The target is a DUF6782 domain-containing protein from Archaea.

Target sequence: MNSKERLKLSWKITNHINKKFCKNRLIIDKILFFNSIRKSKGCGVVHGFYDSNSKMIGIKNDISLIEQIETLCHELTHAYQHQIEKNNKLVHNKVGNKIFSKFMKSTEDILKISLSR

Starting minibinder: MSYELSLIDADDGYYIKSPLIKSKFEEVKTFEDAVKRAEEIIKNPKYRAYLGENVEEGIKELLDLLEELKRR

Every structure and binding outcome here comes from prediction, and none has been measured.

What does E4L/L7Q/Y15E/E68R do to the starting design, the initial template?

Result: Predicted affinity is far lower, and the template stays. The mutant cannot be placed reliably on the target. In the template, binder Glu4 and Glu68 form salt bridges with target Lys39 and Arg38, while binder Tyr15 hydrogen-bonds to target Lys30 and rests against Leu32. Losing these interactions and putting a positive charge near Arg38 could all contribute.

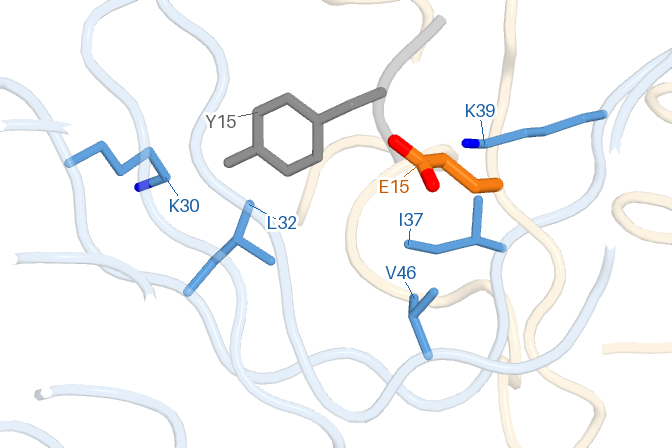
Y15E overlaid on the template's pose, with the old side chain gray, the new one orange, and target Lys30, Leu32, Ile37, Lys39 and Val46 blue. Here and below, any dashes link polar atoms that lie close in one sampled model; the discussion ignores those that don't recur across predictions.

How does K22N, in a binder loop, fare?

Result: It is predicted to be beneficial, and this mutant becomes the template. The substitution removes a positive charge, but neither residue touches the target consistently, so contacts do not explain the gain.

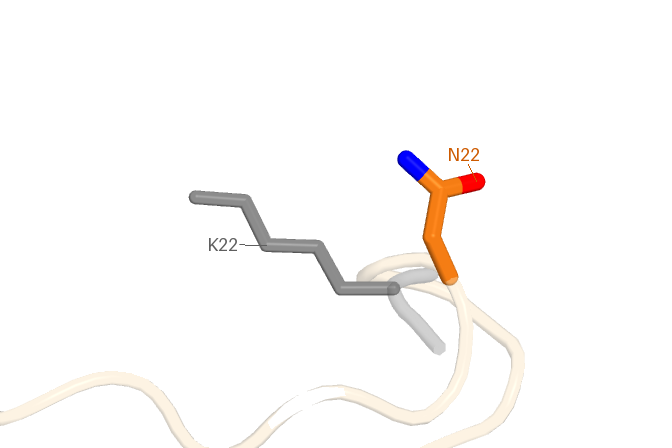
K22N, with no target residue close enough to draw.

What about F25M, further along that loop?

Result: Predicted affinity is about the same, so the template is kept. Like phenylalanine, methionine lies against target Asp51 and Met56 and keeps the backbone hydrogen bond to Ser54. Its added packing with target Phe49 and Ser54 brings no clear advantage.

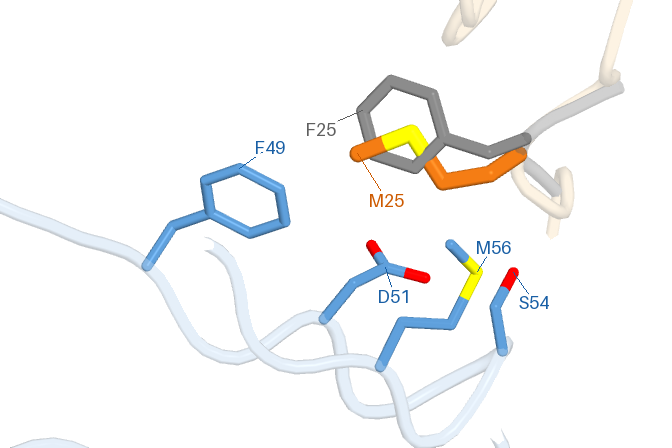
F25M beside target Phe49, Asp51, Ser54 and Met56.

What follows from L5N/S6Q/A10Y/D11I, in and around the binder's first strand?

Result: The set is predicted to be strongly deleterious and is dropped. No dependable binding mode emerges. This stretch of the template pairs backbone to backbone with the target between Phe33 and Ser40, with binder Ala10 tucked against target Leu32 and Phe34. A bulky tyrosine may disrupt that pairing, though no substitution is tested alone.

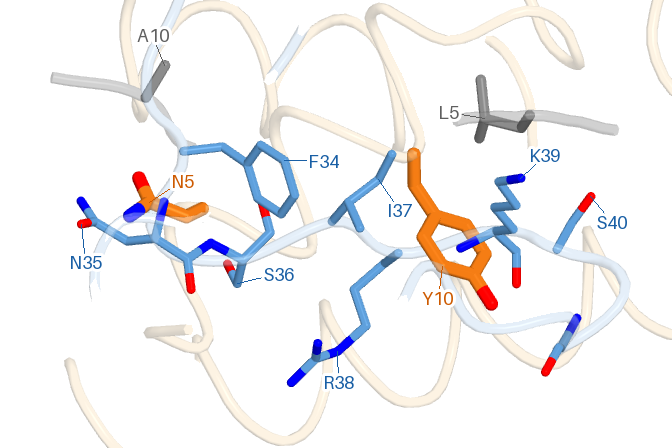
A10Y and L5N overlaid on the template's pose, along target Phe34 through Ser40.

Does I16V, in the binder's second strand, matter?

Result: It is predicted to be neutral and is not adopted. Neither side chain holds a contact with the target, and valine preserves the branched, hydrophobic character that suits a strand.

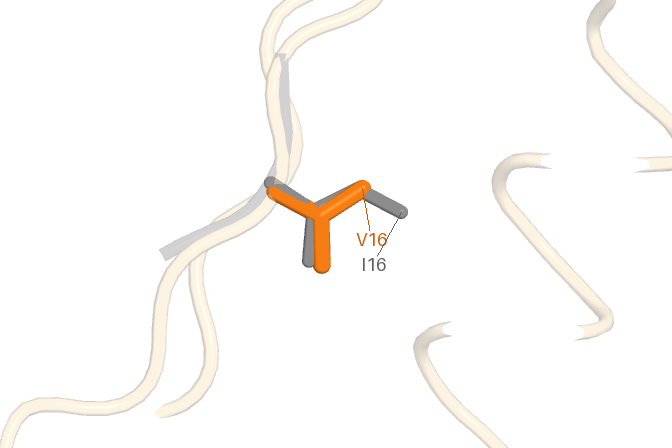
I16V, with no target residue within drawing range.

What happens with S6A/F25M/E61D?

Result: Predicted affinity is higher, and all three substitutions enter the template. In the binder's third helix, Asp61 settles against target Ser40, whereas glutamate only grazed Lys39 and Gly42, and binder Leu65 gains contact with target Lys39 and Ser40. Binder Met25 adds target Phe49, while binder Ala6 touches only lightly. Since F25M alone was neutral, a better-seated helix is a plausible but unproven cause.

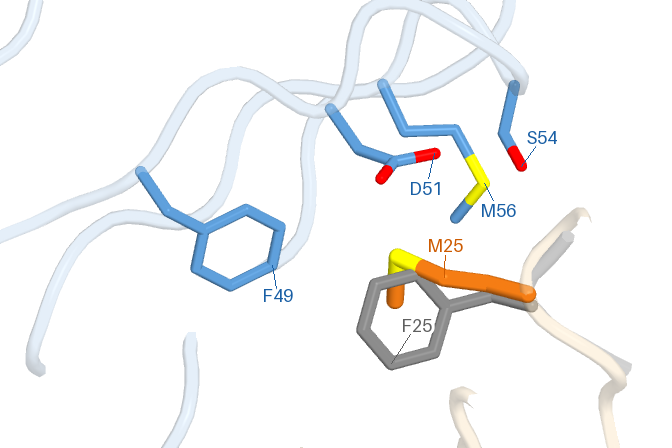
F25M in the combined mutant, with target Phe49, Asp51, Ser54 and Met56.

How does the loop respond to N22F?

Result: Predicted affinity is lower, so Asn22 stays. Binder residue 22 trades the backbone hydrogen bond it makes to target Asn53 in this template for packing against target Leu32, Phe49, Asp51, Ser54 and Met56. Binder Ser23 and Lys24 also let go of Asn53, although binder Pro19 picks it up. Accommodating the ring may distort the loop.

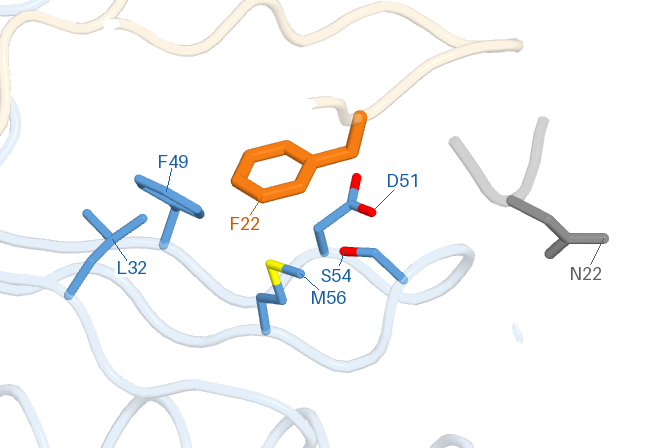
N22F, with the template overlaid on the mutant's pose, near target Leu32, Phe49, Asp51, Ser54 and Met56.

What is the effect of I21P/A38I/I59L/L62A?

Result: The combination is predicted to be beneficial and is carried forward. Binder positions 21, 38 and 59 make no lasting target contact, Ala62 only brushes target Ser40 where leucine pressed against it, and binder Lys24 shifts from target Asn53 to Ser54. These contacts offer little explanation; the gain may arise within the binder's own fold.

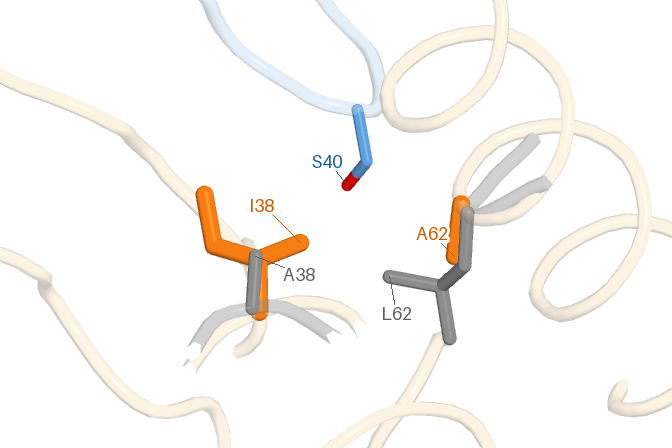
L62A and A38I, shown with target Ser40.

What does D61Y do in the third helix?

Result: Predicted affinity is essentially unchanged, and Asp61 remains. Tyrosine keeps the contact with target Ser40 and extends to Lys41, suggesting that there is room for a ring but little reward for one.

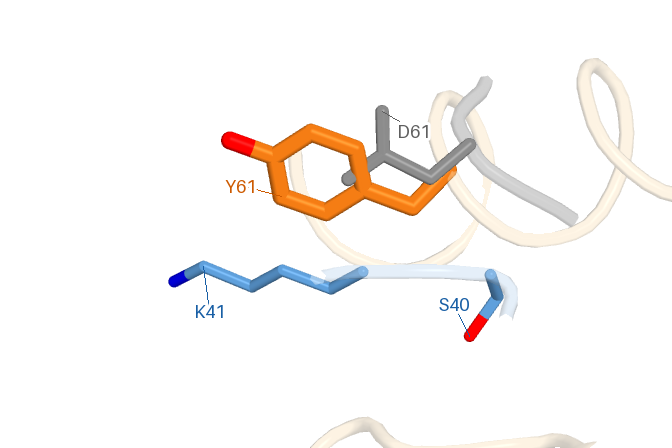
D61Y next to target Ser40 and Lys41.

How does E4P/L7F/N22H/L65G compare with the template?

Result: It has lower predicted affinity and is set aside. Binder Pro4 loses the salt bridge to target Lys39, and binder Gly65 gives up leucine's packing across target Arg38, Lys39 and Ser40. Either loss could matter, as could glycine's tendency to weaken helices. Binder Phe7 keeps its backbone pairing with target Arg38, and binder His22 makes a backbone hydrogen bond to target Asn53.

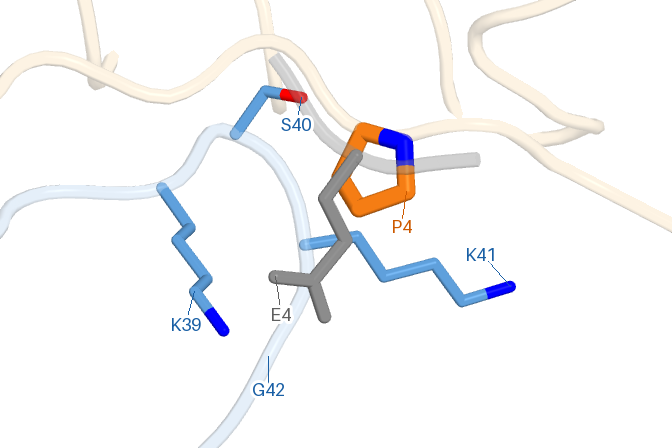
E4P near target Lys39, Ser40, Lys41 and Gly42.

And D61S/L65Q, both in the third helix?

Result: The pair is predicted to be deleterious, leaving the template as it is. Binder Asp61 sat against target Ser40, and binder Leu65 against target Arg38, Lys39 and Ser40; neither replacement maintains a contact. The helix appears to contribute through this packing.

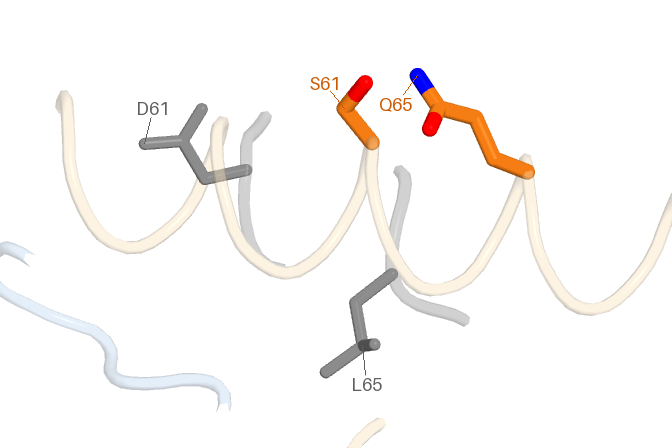
L65Q and D61S, with the template overlaid on the mutant's pose and no target residue near enough to draw.

What comes of A10E, in the first strand?

Result: Predicted affinity is lower, and alanine is retained. Glutamate still meets target Phe34, but neighboring binder Asp11 loses its backbone pairing and packing with target Phe33 and its hydrogen bond to target Asn61, bonding to Asn35 instead. The larger, charged side chain probably displaces the end of the strand.

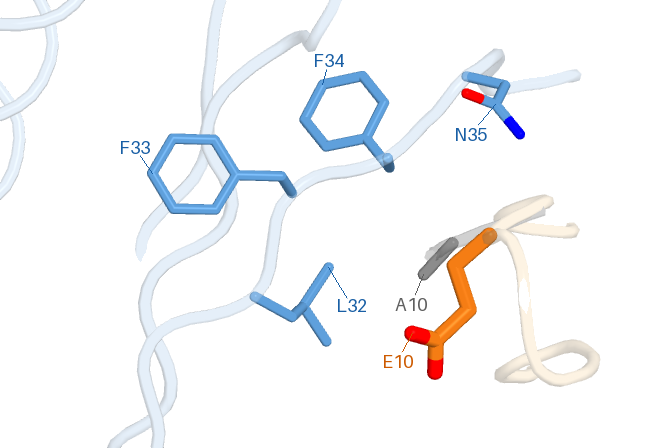
A10E alongside target Leu32, Phe33, Phe34 and Asn35.

How does L5R, just before that strand, turn out?

Result: Predicted affinity is far lower, so Leu5 stays. Its backbone hydrogen bonds with target Ser40 disappear as arginine lies against target Ile37 and Phe49 and forms a salt bridge with Asp51. Binder Met25, Asp61 and Leu65 lose their contacts with target Phe49, Ser40 and Lys39, respectively. The new salt bridge seems to come at the price of a shifted interface.

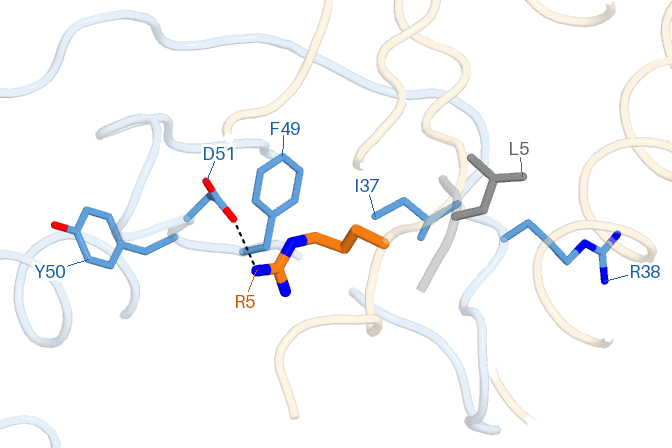
L5R, with the template overlaid on the mutant's pose, among target Ile37, Arg38, Phe49, Tyr50 and Asp51.

Does D9N make a difference in the first strand?

Result: It is predicted to be neutral and is not kept. Both residues pair with target Asn35 and Ser36 through the backbone, which probably makes the charge dispensable.

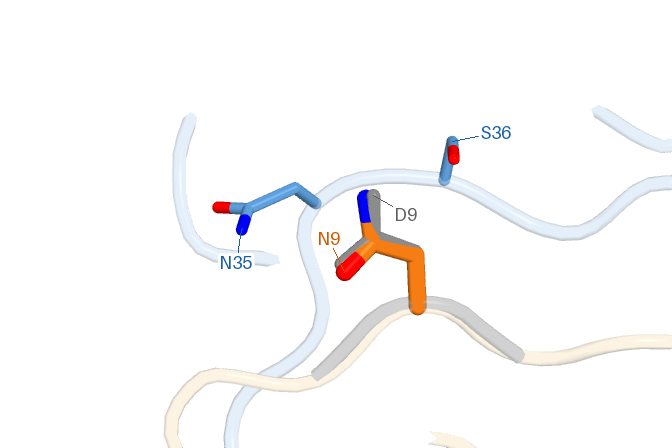
D9N opposite target Asn35 and Ser36.

What does D9Q/D11F/D61I/A62Q bring?

Result: This mutant is predicted to be deleterious and is discarded. Binder Gln9 and Gln62 add hydrogen bonds to target Ser36 and Ser40, and binder Ile61 reaches target Lys41. However, binder Phe11 keeps only its backbone pairing with target Phe33, losing aspartate's packing there and the hydrogen bond to target Asn61. That loss may outweigh the additions, though it is not isolated.

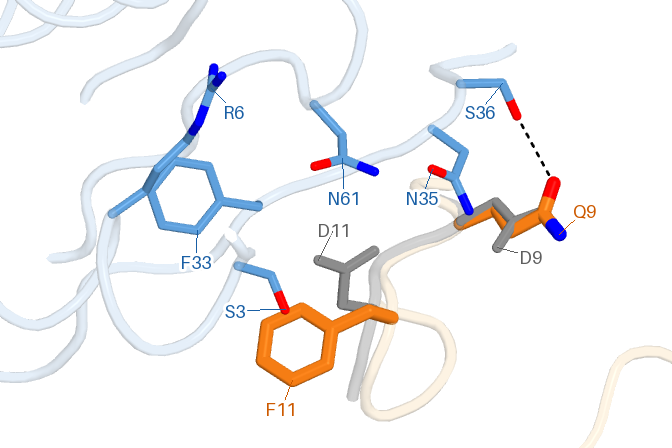
D11F and D9Q with target Ser3, Arg6, Phe33, Asn35, Ser36 and Asn61.

Where does F31Y/N44D lead?

Result: Predicted affinity is higher, and the template takes both substitutions. Tyr31, in the binder's first helix, just reaches target Arg38, which phenylalanine did not steadily do. Binder loop position 44 remains out of contact, and binder Lys24 regains target Asn53. These small changes do not clearly account for the gain.

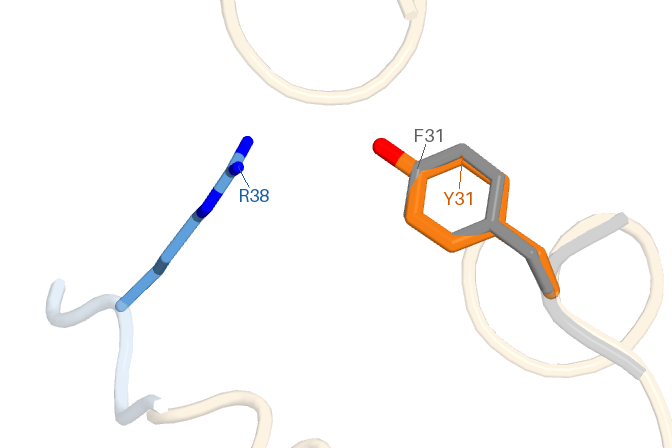
F31Y near target Arg38.

What happens under I8Q/R72Q?

Result: The pair is predicted to be severely deleterious and is rejected. The model finds no trustworthy pose. In the template, strand residue Ile8 nestles among target Phe34, Ile37 and Phe49, a hydrophobic patch ill suited to glutamine. Removing the binder's terminal Arg72 should, if anything, ease repulsion from target Arg38, so I8Q is the likelier cause, though untested alone.

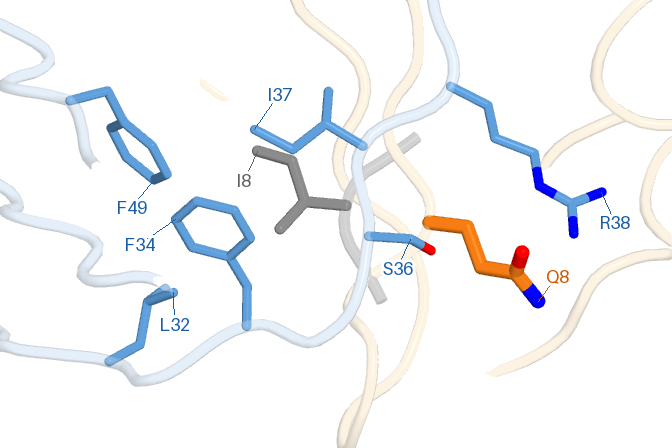
I8Q overlaid on the template's pose, with target residues including Phe34, Ile37 and Phe49.

How does D12G, in the loop between the strands, behave?

Result: Predicted affinity holds about level, and Asp12 stays. Glycine gives up the salt bridge to target Lys30, so that pairing may be worth little, or glycine's ease in turns may compensate.

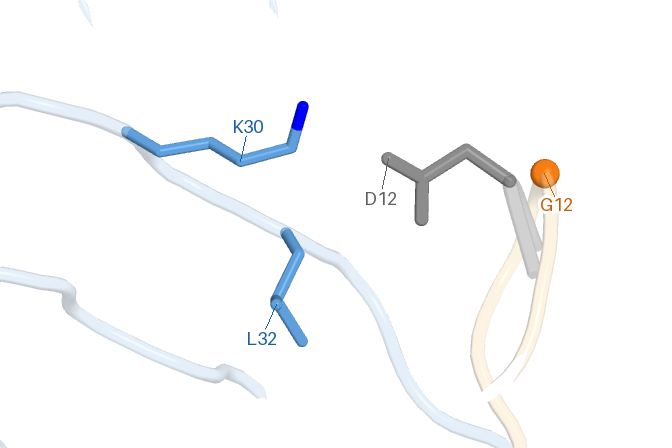
D12G beside target Lys30 and Leu32.

What does N22K, a return to the starting residue, do?

Result: It is predicted to be neutral, and the template keeps Asn22. Both residues merely skim target Asn53. Asparagine's earlier advantage may therefore depend on the surrounding sequence.

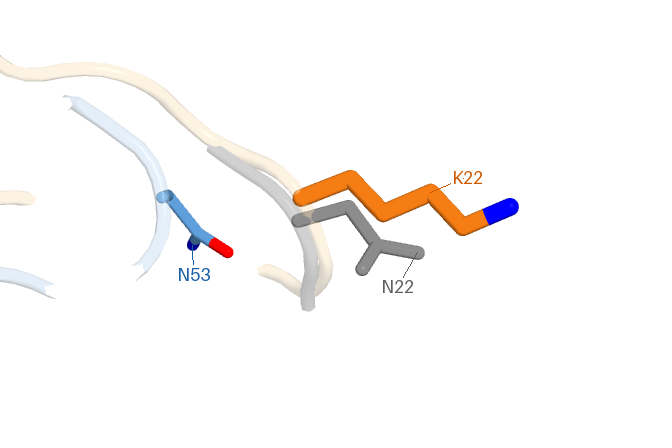
N22K near target Asn53.

Which design is best overall?

It carries S6A/I21P/K22N/F25M/F31Y/A38I/N44D/I59L/E61D/L62A. Its predicted affinity is far higher than the starting design's, and its interface is modelled with confidence.

Final sequence: MSYELALIDADDGYYIKSPLPNSKMEEVKTYEDAVKRIEEIIKDPKYRAYLGENVEEGLKDALDLLEELKRR

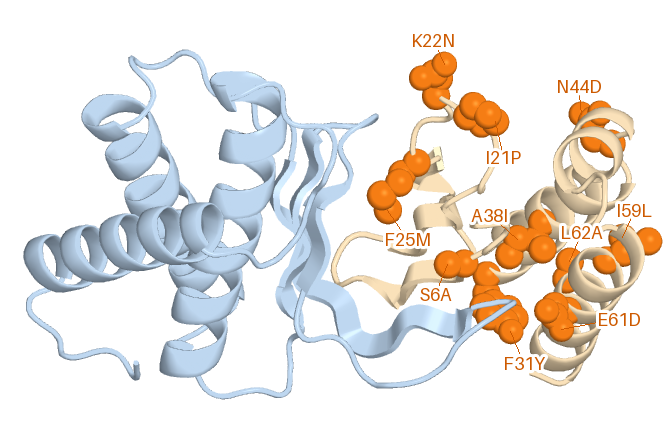
The final complex, with the target pale blue, the binder pale orange and substituted side chains as orange spheres.

What does this target want from a binder?

The predictions favor backbone pairing from binder positions 5, 7, 9 and 11 along target Phe33 to Ser40. Within that stretch they favor leucine over arginine at 5, a hydrophobic residue at 8 for target Phe34, Ile37 and Phe49, a small one at 10, and probably aspartate at 11 for target Asn61 and Arg6.

Around the strand, the favored binder keeps Glu4 for target Lys39, Tyr15 for target Lys30 and Leu32, and Leu65 across target Arg38 to Ser40, although the evidence for these comes from combined substitutions. Methionine or phenylalanine suits binder position 25, and aspartate or tyrosine suits 61, while the charges at 9 and 12 appear optional.

The predictions disfavor bulk or charge at binder position 10, phenylalanine at 22, and mutants that strip hydrophobic packing from 8 or 65. Added contacts tend not to help when they displace established ones.